The target was a bulb-type lectin domain-containing protein from teleost fish (Teleostei).

Target sequence: MSRNSLFRCQELRKGDYLVSNNGNFKAIFQGDGNFVIYTWKPVWASDTDKSDAIRLCMQDDCNLVMYNKDGTARWHTNTHQSDCTSCSLYLTDEGVLVVTKDREEIWNSTQNKGMK

Starting sequence of the 68-residue minibinder: DLDENMSQREMLARIQRVRENYPLSKADERALLNIFFDALLLDVMSPKEQKAAARRFIRGIRAIIARQ

Backbone model:
């Protein structure tokens, strides 16, 4: 089942993806460890190719974090927050990734590549 | 000349050639985009899944061309 969102305590594994509701964009956690938004070409990337990251986690502190098998962080949005009731990552129909806290946008991919 | 053993690179090149050479309907662009996404994901598929994706690619490309 296709989904455009990743909710708190959920993760993507290599080969998993989000797809926009209109079907025009896919954000793929690739086999090489990069997280890339595609239409017919890449339009954004985390630039984490050739990393040992194996999971991309939407955390309950609203930080989005890539981890390797040993639990070492390799990349994150740097969006940890206190007092989070809900956290989500979603892919818009315009091909933008958005992290939200309690229905409020706190990060988006058009202005940010995240941090290694 | 479509072949189940085509590499990801060859599949992507064929998809781009179809996009460039034919005035595609909205439905055919959607079908081709879905085939493009399959090609992007080949490296994380099992061999069985790769064969199924290759068959979808061949069938999809042929159907699009036949409608031109």
């Amino acid at each position: 089942m296709s989904r455009n969102s990743l909710f708190r305590c959920q993760e993507l594994r290599k080969g998993d993806y989000l797809v926009s509701n209109n079907g025009n964009f896919k954000a793929i956690f690739q086999g090489d460890g990069n997280f890339v938004i595609y239409t017919w070409k890449p339009v954004w990337a985390s630039d984490t190719d050739k990393s040992d990251a194996i999971r991309l986690c939407m955390q309950d502190d609203c930080n989005l974090v890539m981890y390797n098998k040993d639990g070492t962080a390799r990349w994150h949005t740097n969006t940890h927050q206190s007092d989070c009731t809900s956290c989500s990552l979603y892919l818009t129909d315009e091909g933008v990734l958005v992290v939200t806290k309690d229905r409020e946008e706190i990060w988006n991919s058009t202005q940010n590549k995240g941090m290694k | 000349d479509l072949d189940e053993n085509m590499s990801q690179r060859e599949m992507l090149a064929r998809i781009q050639r179809v996009r460039e050479n034919y005035p595609l309907s909205k439905a055919d662009e959607r079908a081709l985009l879905n085939i493009f996404f399959d090609a992007l994901l080949l490296d994380v598929m099992s061999p069985k899944e790769q064969k199924a994706a290759a068959r979808r690619f061949i069938r999809g490309i042929r159907a699009i061309i036949a409608r031109q």

All structures described here were modelled, and the effects on binding are estimates drawn from them that have not been tested experimentally.

Introducing R19G + R30Y + L40Y into the starting design, which served as the initial parent sequence, gave a large decline in predicted binding. In the parent, R19 on the binder's first helix had packed against target W40. On the second helix, R30 had hydrogen-bonded to target N24 and the backbone of N22 and G23, while L40 had rested on target I28 and Y38. The variant could not be placed reliably on the target, so the cost of removing one side chain could not be separated from that of adding bulky rings elsewhere.

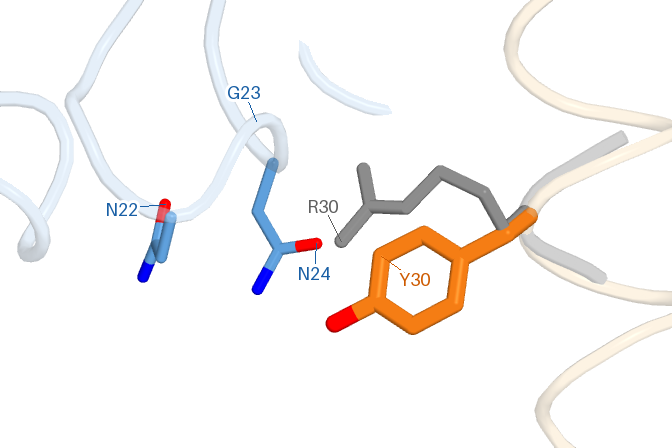
R30Y near target N22, G23 and N24, with the variant laid onto the parent's pose, the old side chain in gray, the new one in orange and target residues in blue. Only one of the repeated predictions is pictured each time, with dashes for its possible hydrogen bonds; the discussion ignores those that don't recur across predictions.

R19V + L32Y + F37Y likely made the minibinder a much looser binder than the parent sequence. Binder R19 and L32 had both leaned on target W40, and F37 had lain against target F25 and K26. Tyrosine is larger than leucine and adds a polar hydroxyl to phenylalanine, either of which might disturb close packing, but no dependable complex emerged to show this.

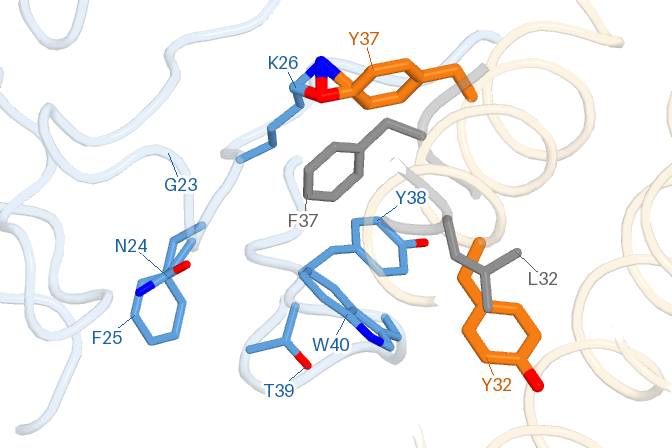
F37Y and L32Y beside target G23 to K26 and Y38 to W40.

Against the parent sequence, L33F likely lost on binding. The leucine, on the second helix, had sat against target N24 and W40, whereas the phenylalanine variant had no well-defined binding arrangement. Since both side chains are hydrophobic, the result suggested a problem of size or shape, with a rigid ring fitting poorly where a branched aliphatic group had been.

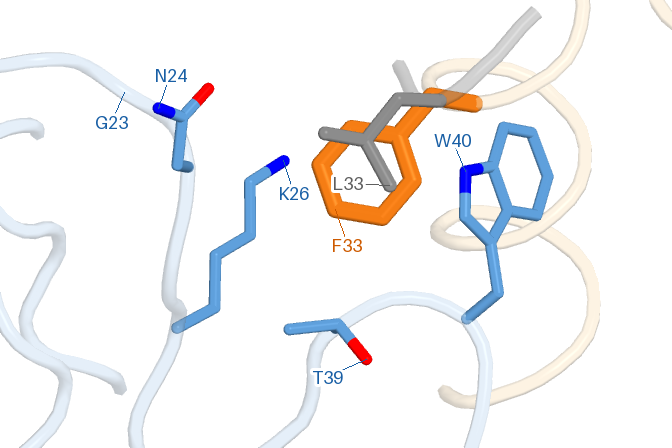
L33F with target G23, N24, K26, T39 and W40.

With R19H + L32Y + D43A came a steep decline in predicted binding. Rings replaced the binder's arginine and leucine beside target W40, and alanine replaced an aspartate that had only grazed target G31. The position of the variant on the target was uncertain. Altered packing around the tryptophan was a plausible cause, although D43A could not be excluded.

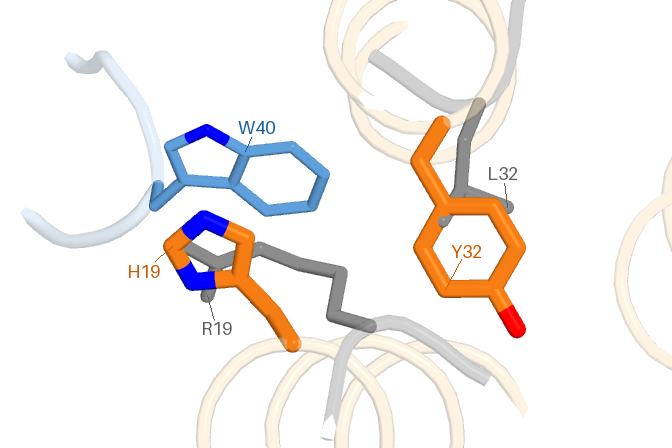
R19H and L32Y around target W40.

R30L likely left the binder neither tighter nor looser than the parent sequence. Leucine kept the packing on target G23 but could not reproduce the arginine's hydrogen bonds to target N22, G23 and N24. Elsewhere, binder I15 came to rest on target W40, and binder L40 lost touch with target I28. The arginine's bonds may have contributed little, as is common at solvent-exposed sites, or the shifted packing may have compensated. The edit was not carried forward.

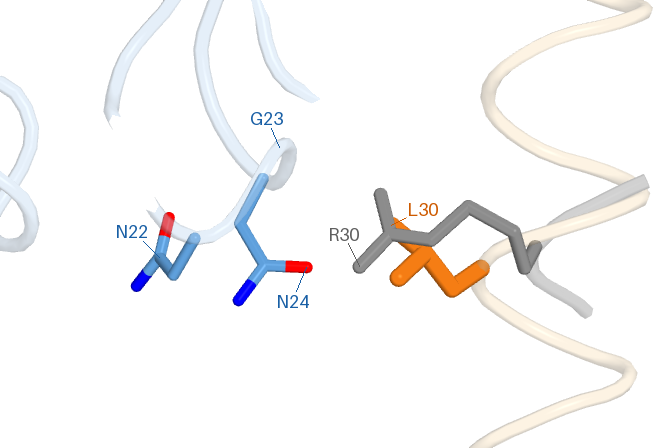
R30L next to target N22, G23 and N24.

Set against the parent sequence, R19L + L40V likely lost on binding by a wide margin. Both new side chains were hydrophobic, but each was shorter than its predecessor, and valine is also less suited to a helix. They may have failed to reach target W40 from position 19, or target I28 and Y38 from position 40. The modelled complex was too uncertain to settle the point.

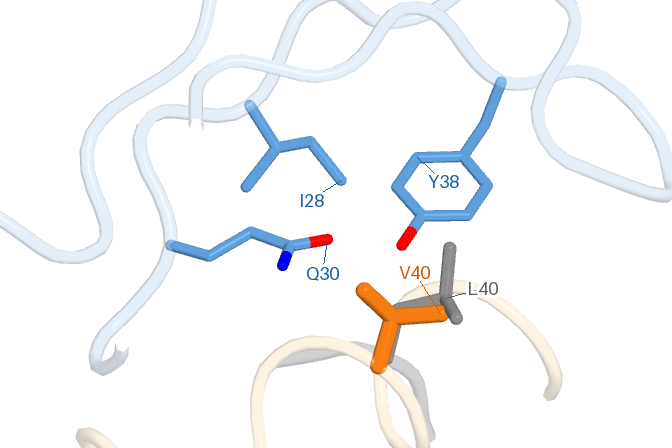
L40V facing target I28, Q30 and Y38.

Introducing R19V + L32Y produced a large drop in predicted binding, with no trustworthy placement on the target. This pair, previously tried alongside F37Y, was therefore sufficient for a large predicted loss without it. Both binder positions had packed on target W40, which pointed to the surroundings of that ring as sensitive, without showing which edit mattered more.

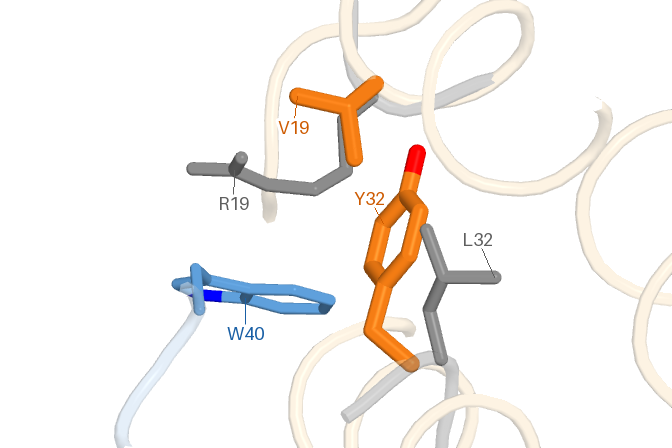
R19V and L32Y near target W40, with the variant superposed on the parent's pose.

R19E + L33P + D43N was predicted to make a far looser binder than the parent sequence. The edits reversed the charge of a binder residue beside target W40, neutralized one near target G31, and substituted proline for the leucine that had packed on target N24 and W40. Proline lacks a backbone amide hydrogen and may have distorted the second helix. No credible binding mode was obtained, however, and its effect was not isolated.

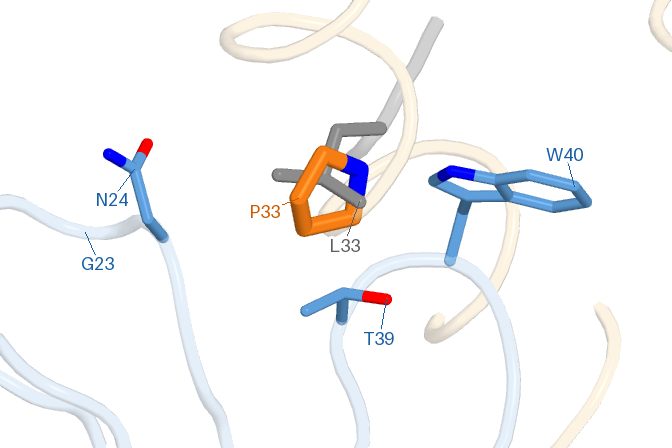
L33P with target G23, N24, T39 and W40.

Against the parent sequence, F36H likely won on binding by a wide margin. Phenylalanine, on the second helix, had simply packed on target W40. Histidine preserved that packing and added hydrogen bonds to the backbone of target T39 and W40, while binder I15 gained contact with target W40 and binder F37 with target Y38. The site appeared to suit a flat ring with a polar edge, able both to lie against the tryptophan and to satisfy nearby main-chain groups. This variant became the parent sequence.

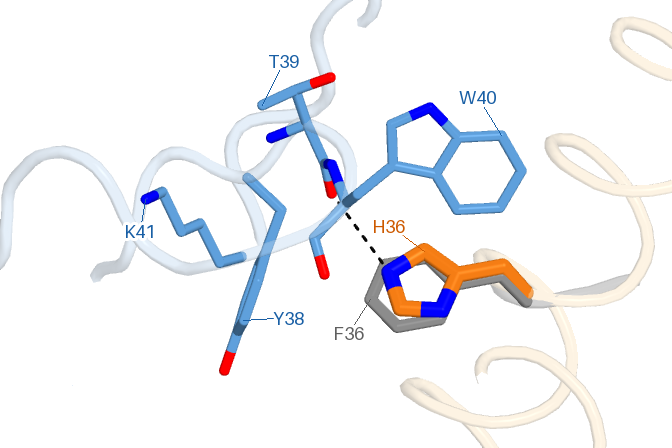
F36H alongside target Y38, T39, W40 and K41.

Adding I15T + E20D to the first helix brought a further improvement in predicted binding. The smaller threonine only brushed target W40, on which isoleucine had packed, and position 20 made no lasting contact as either acid. Binder Q16 now hydrogen-bonded to the backbone of target W40 and binder F37 reached target N24, although binder H36 lost its bond to target T39. The gain may have come from a small resettling of the helices, but the contacts did not assign it to either edit. Both were carried forward.

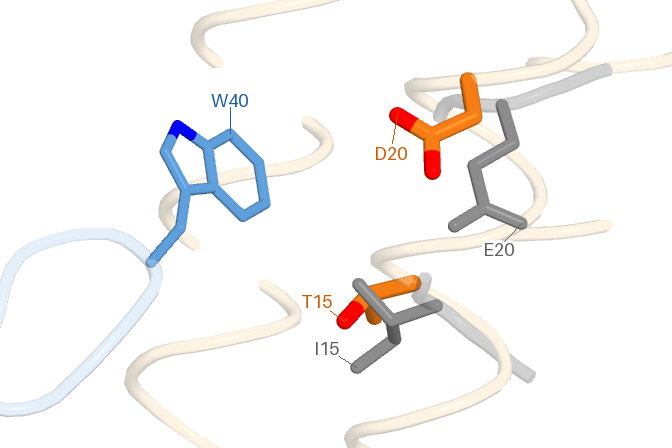
I15T and E20D, shown with target W40.

D3N + Q16M + L41N likely made a tighter binder than the parent sequence. Position 3, in a binder loop, stayed clear of the target. M16 exchanged the glutamine's backbone hydrogen bond for packing on target W40 and K41, a role suited to its flexible, nonpolar chain. Where L41 had packed on target Y17 and I28, N41 kept the Y17 contact and hydrogen-bonded to target K26 and the backbone of G15, suggesting that this patch could reward a small amide.

Nearby, the backbone of binder F37 gained a hydrogen bond to target K26, binder V44 reached target K14, and binder L40 lost contact with target I28. The edits were not tested separately, and all three entered the parent sequence.

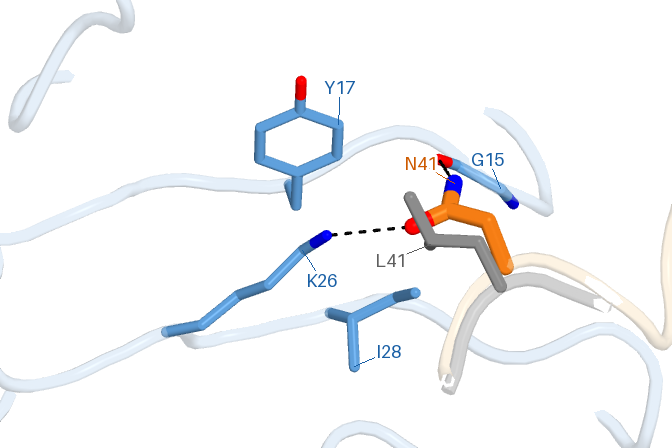
L41N among target G15, Y17, K26 and I28.

Compared with this parent sequence, L33F + H36G + L40D likely lost heavily on binding. The variant repeated an edit that had been unfavorable alone, removed the histidine that packed on and hydrogen-bonded to target W40, and put a charge where leucine had rested on target Y38. Glycine also tends to destabilize helices. Any of these could have contributed, and the variant could not be positioned with confidence.

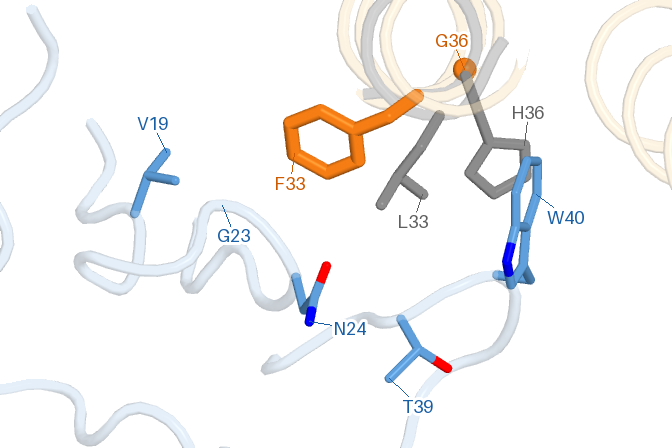
L33F and H36G with target V19, G23, N24, T39 and W40, the variant overlaid on the parent's pose.

Introducing R19A + F37L led to a marked fall in predicted binding, and the bound arrangement became uncertain. In the parent, binder F37 had spread across target N24, F25, K26, Y38 and T39. Leucine would probably cover less of this surface, and alanine would offer target W40 much less than the long chain of R19 had, so the loss may have arisen at either site.

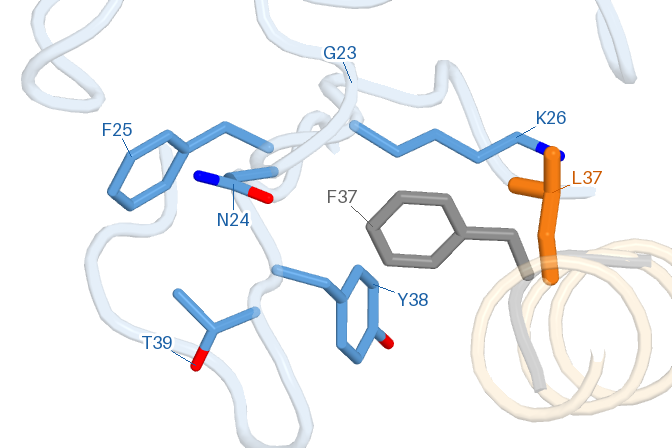
F37L beside target G23 to K26, Y38 and T39, with the variant laid onto the parent's pose.

M16T + L32V + F37M was expected to make a much looser binder than the parent sequence. T16 lost the methionine's packing on target W40 and K41, V32 scarcely reached W40, and M37 kept most of the phenylalanine's packing but lost target N24 and the backbone bond to K26. Hydrogen bonds from binder R30 to target G23 and N24, and from binder N41 to target G15, also disappeared.

New contacts did form: binder N34 hydrogen-bonded to target K26, binder D38 made a salt bridge with it, and binder N41 packed on target I28. These apparently could not make up for the thinner packing and lost bonds.

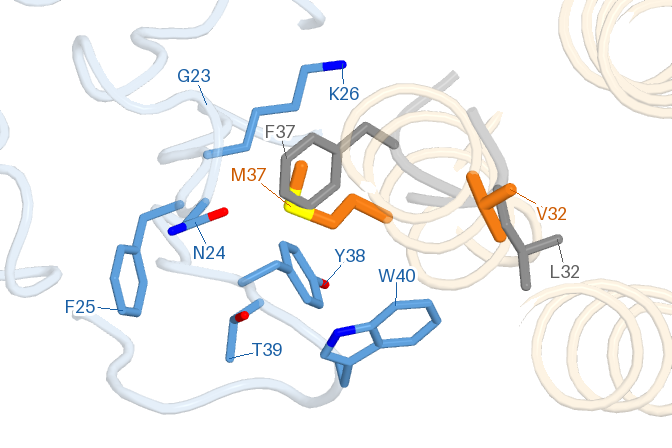
F37M and L32V with target G23 to K26 and Y38 to W40.

Against the parent sequence, N41D + D43Y likely lost on binding. D41 still packed on target Y17 and formed a salt bridge with target K26, but gave up the hydrogen bond to the backbone of target G15, perhaps because aspartate lacks the donor group of asparagine. Binder D43 had by then been hydrogen-bonded to the backbone of target G31, whereas Y43 made no sustained contact. Binder V44 also slipped away from target K14. The new charge pair seemed a poor exchange for these interactions.

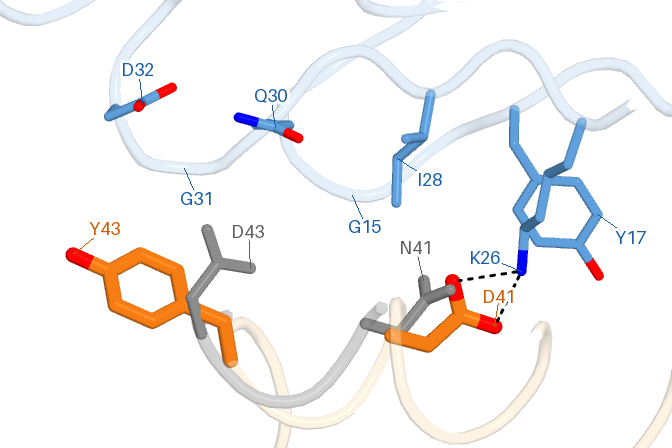
N41D and D43Y with target G15, Y17, K26, I28 and Q30 to D32.

Introducing F37V alone caused a large decline in predicted binding and left no reliable model of the complex. Valine is hydrophobic, but it is short and branches close to the backbone, so it probably could not span the surface from target N24 to T39 as phenylalanine had. Its lower helix propensity may have added to the cost.

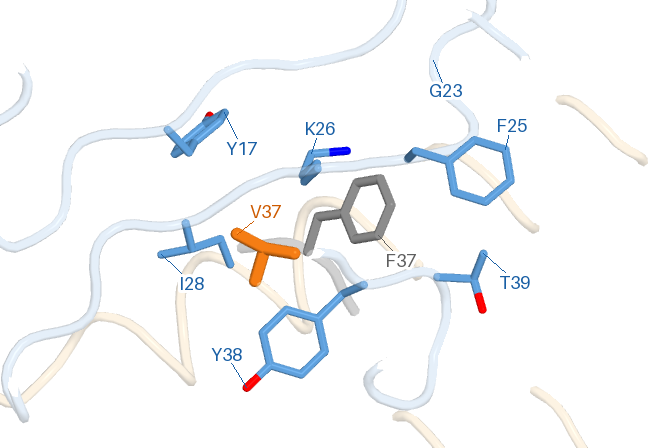
F37V with target Y17, G23, F25, K26, I28, Y38 and T39.

H36F likely made the binder far looser than the parent sequence. The restored phenylalanine still packed on target W40 but could not hydrogen-bond to its backbone, and binder M16 lost its contacts with target W40 and K41. Histidine was thus preferred to phenylalanine in two sequence backgrounds, supporting the inference that its polar ring helped to seat the binder.

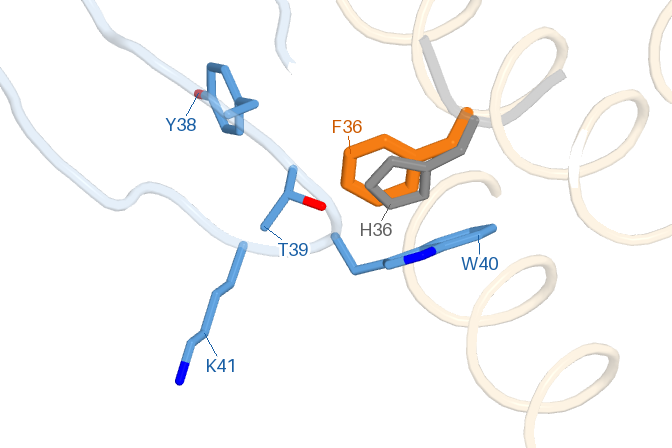
H36F beside target Y38, T39, W40 and K41.

The best design overall carried D3N + I15T + Q16M + E20D + F36H + L41N. It had a confidently modelled interface and was predicted to bind far better than the starting design.

Final sequence: DLNENMSQREMLARTMRVRDNYPLSKADERALLNIHFDALNLDVMSPKEQKAAARRFIRGIRAIIARQ

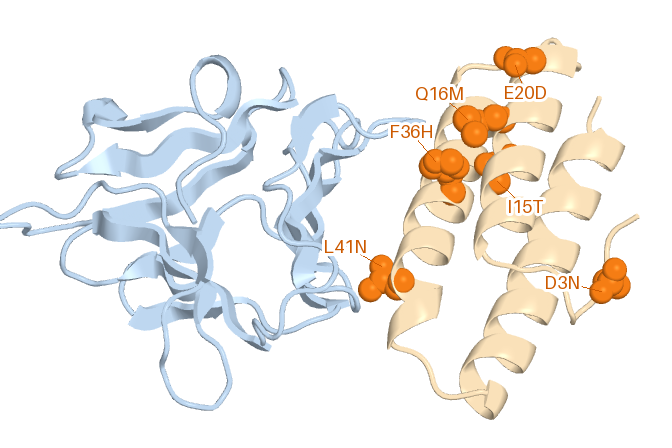
The whole final complex, with the target in pale blue, the binder in pale orange and the side chains that differ from the start as orange spheres.

The predictions favored a binder that surrounded target W40 with M16, R19, L32, L33 and H36. The clearest preferences there were for histidine at position 36, combining ring packing with a backbone hydrogen bond, and for leucine over phenylalanine at position 33. Position 37 appeared to need the broad ring of phenylalanine across target N24 to K26, Y38 and T39. Combined edits supported, less directly, a long side chain at position 19, methionine at 16 and leucine at 32 and 40. They also pointed to a neutral amide at 41 and aspartate at 43, reaching the backbone of target G15 and G31, respectively. Position 30 was more permissive, accepting leucine for arginine.

The predictions argued against shrinking F37 or enlarging L33, and more tentatively against tyrosine at 32, proline or glycine at the interface of the second helix, and exchanging backbone hydrogen bonds for salt bridges to target K26.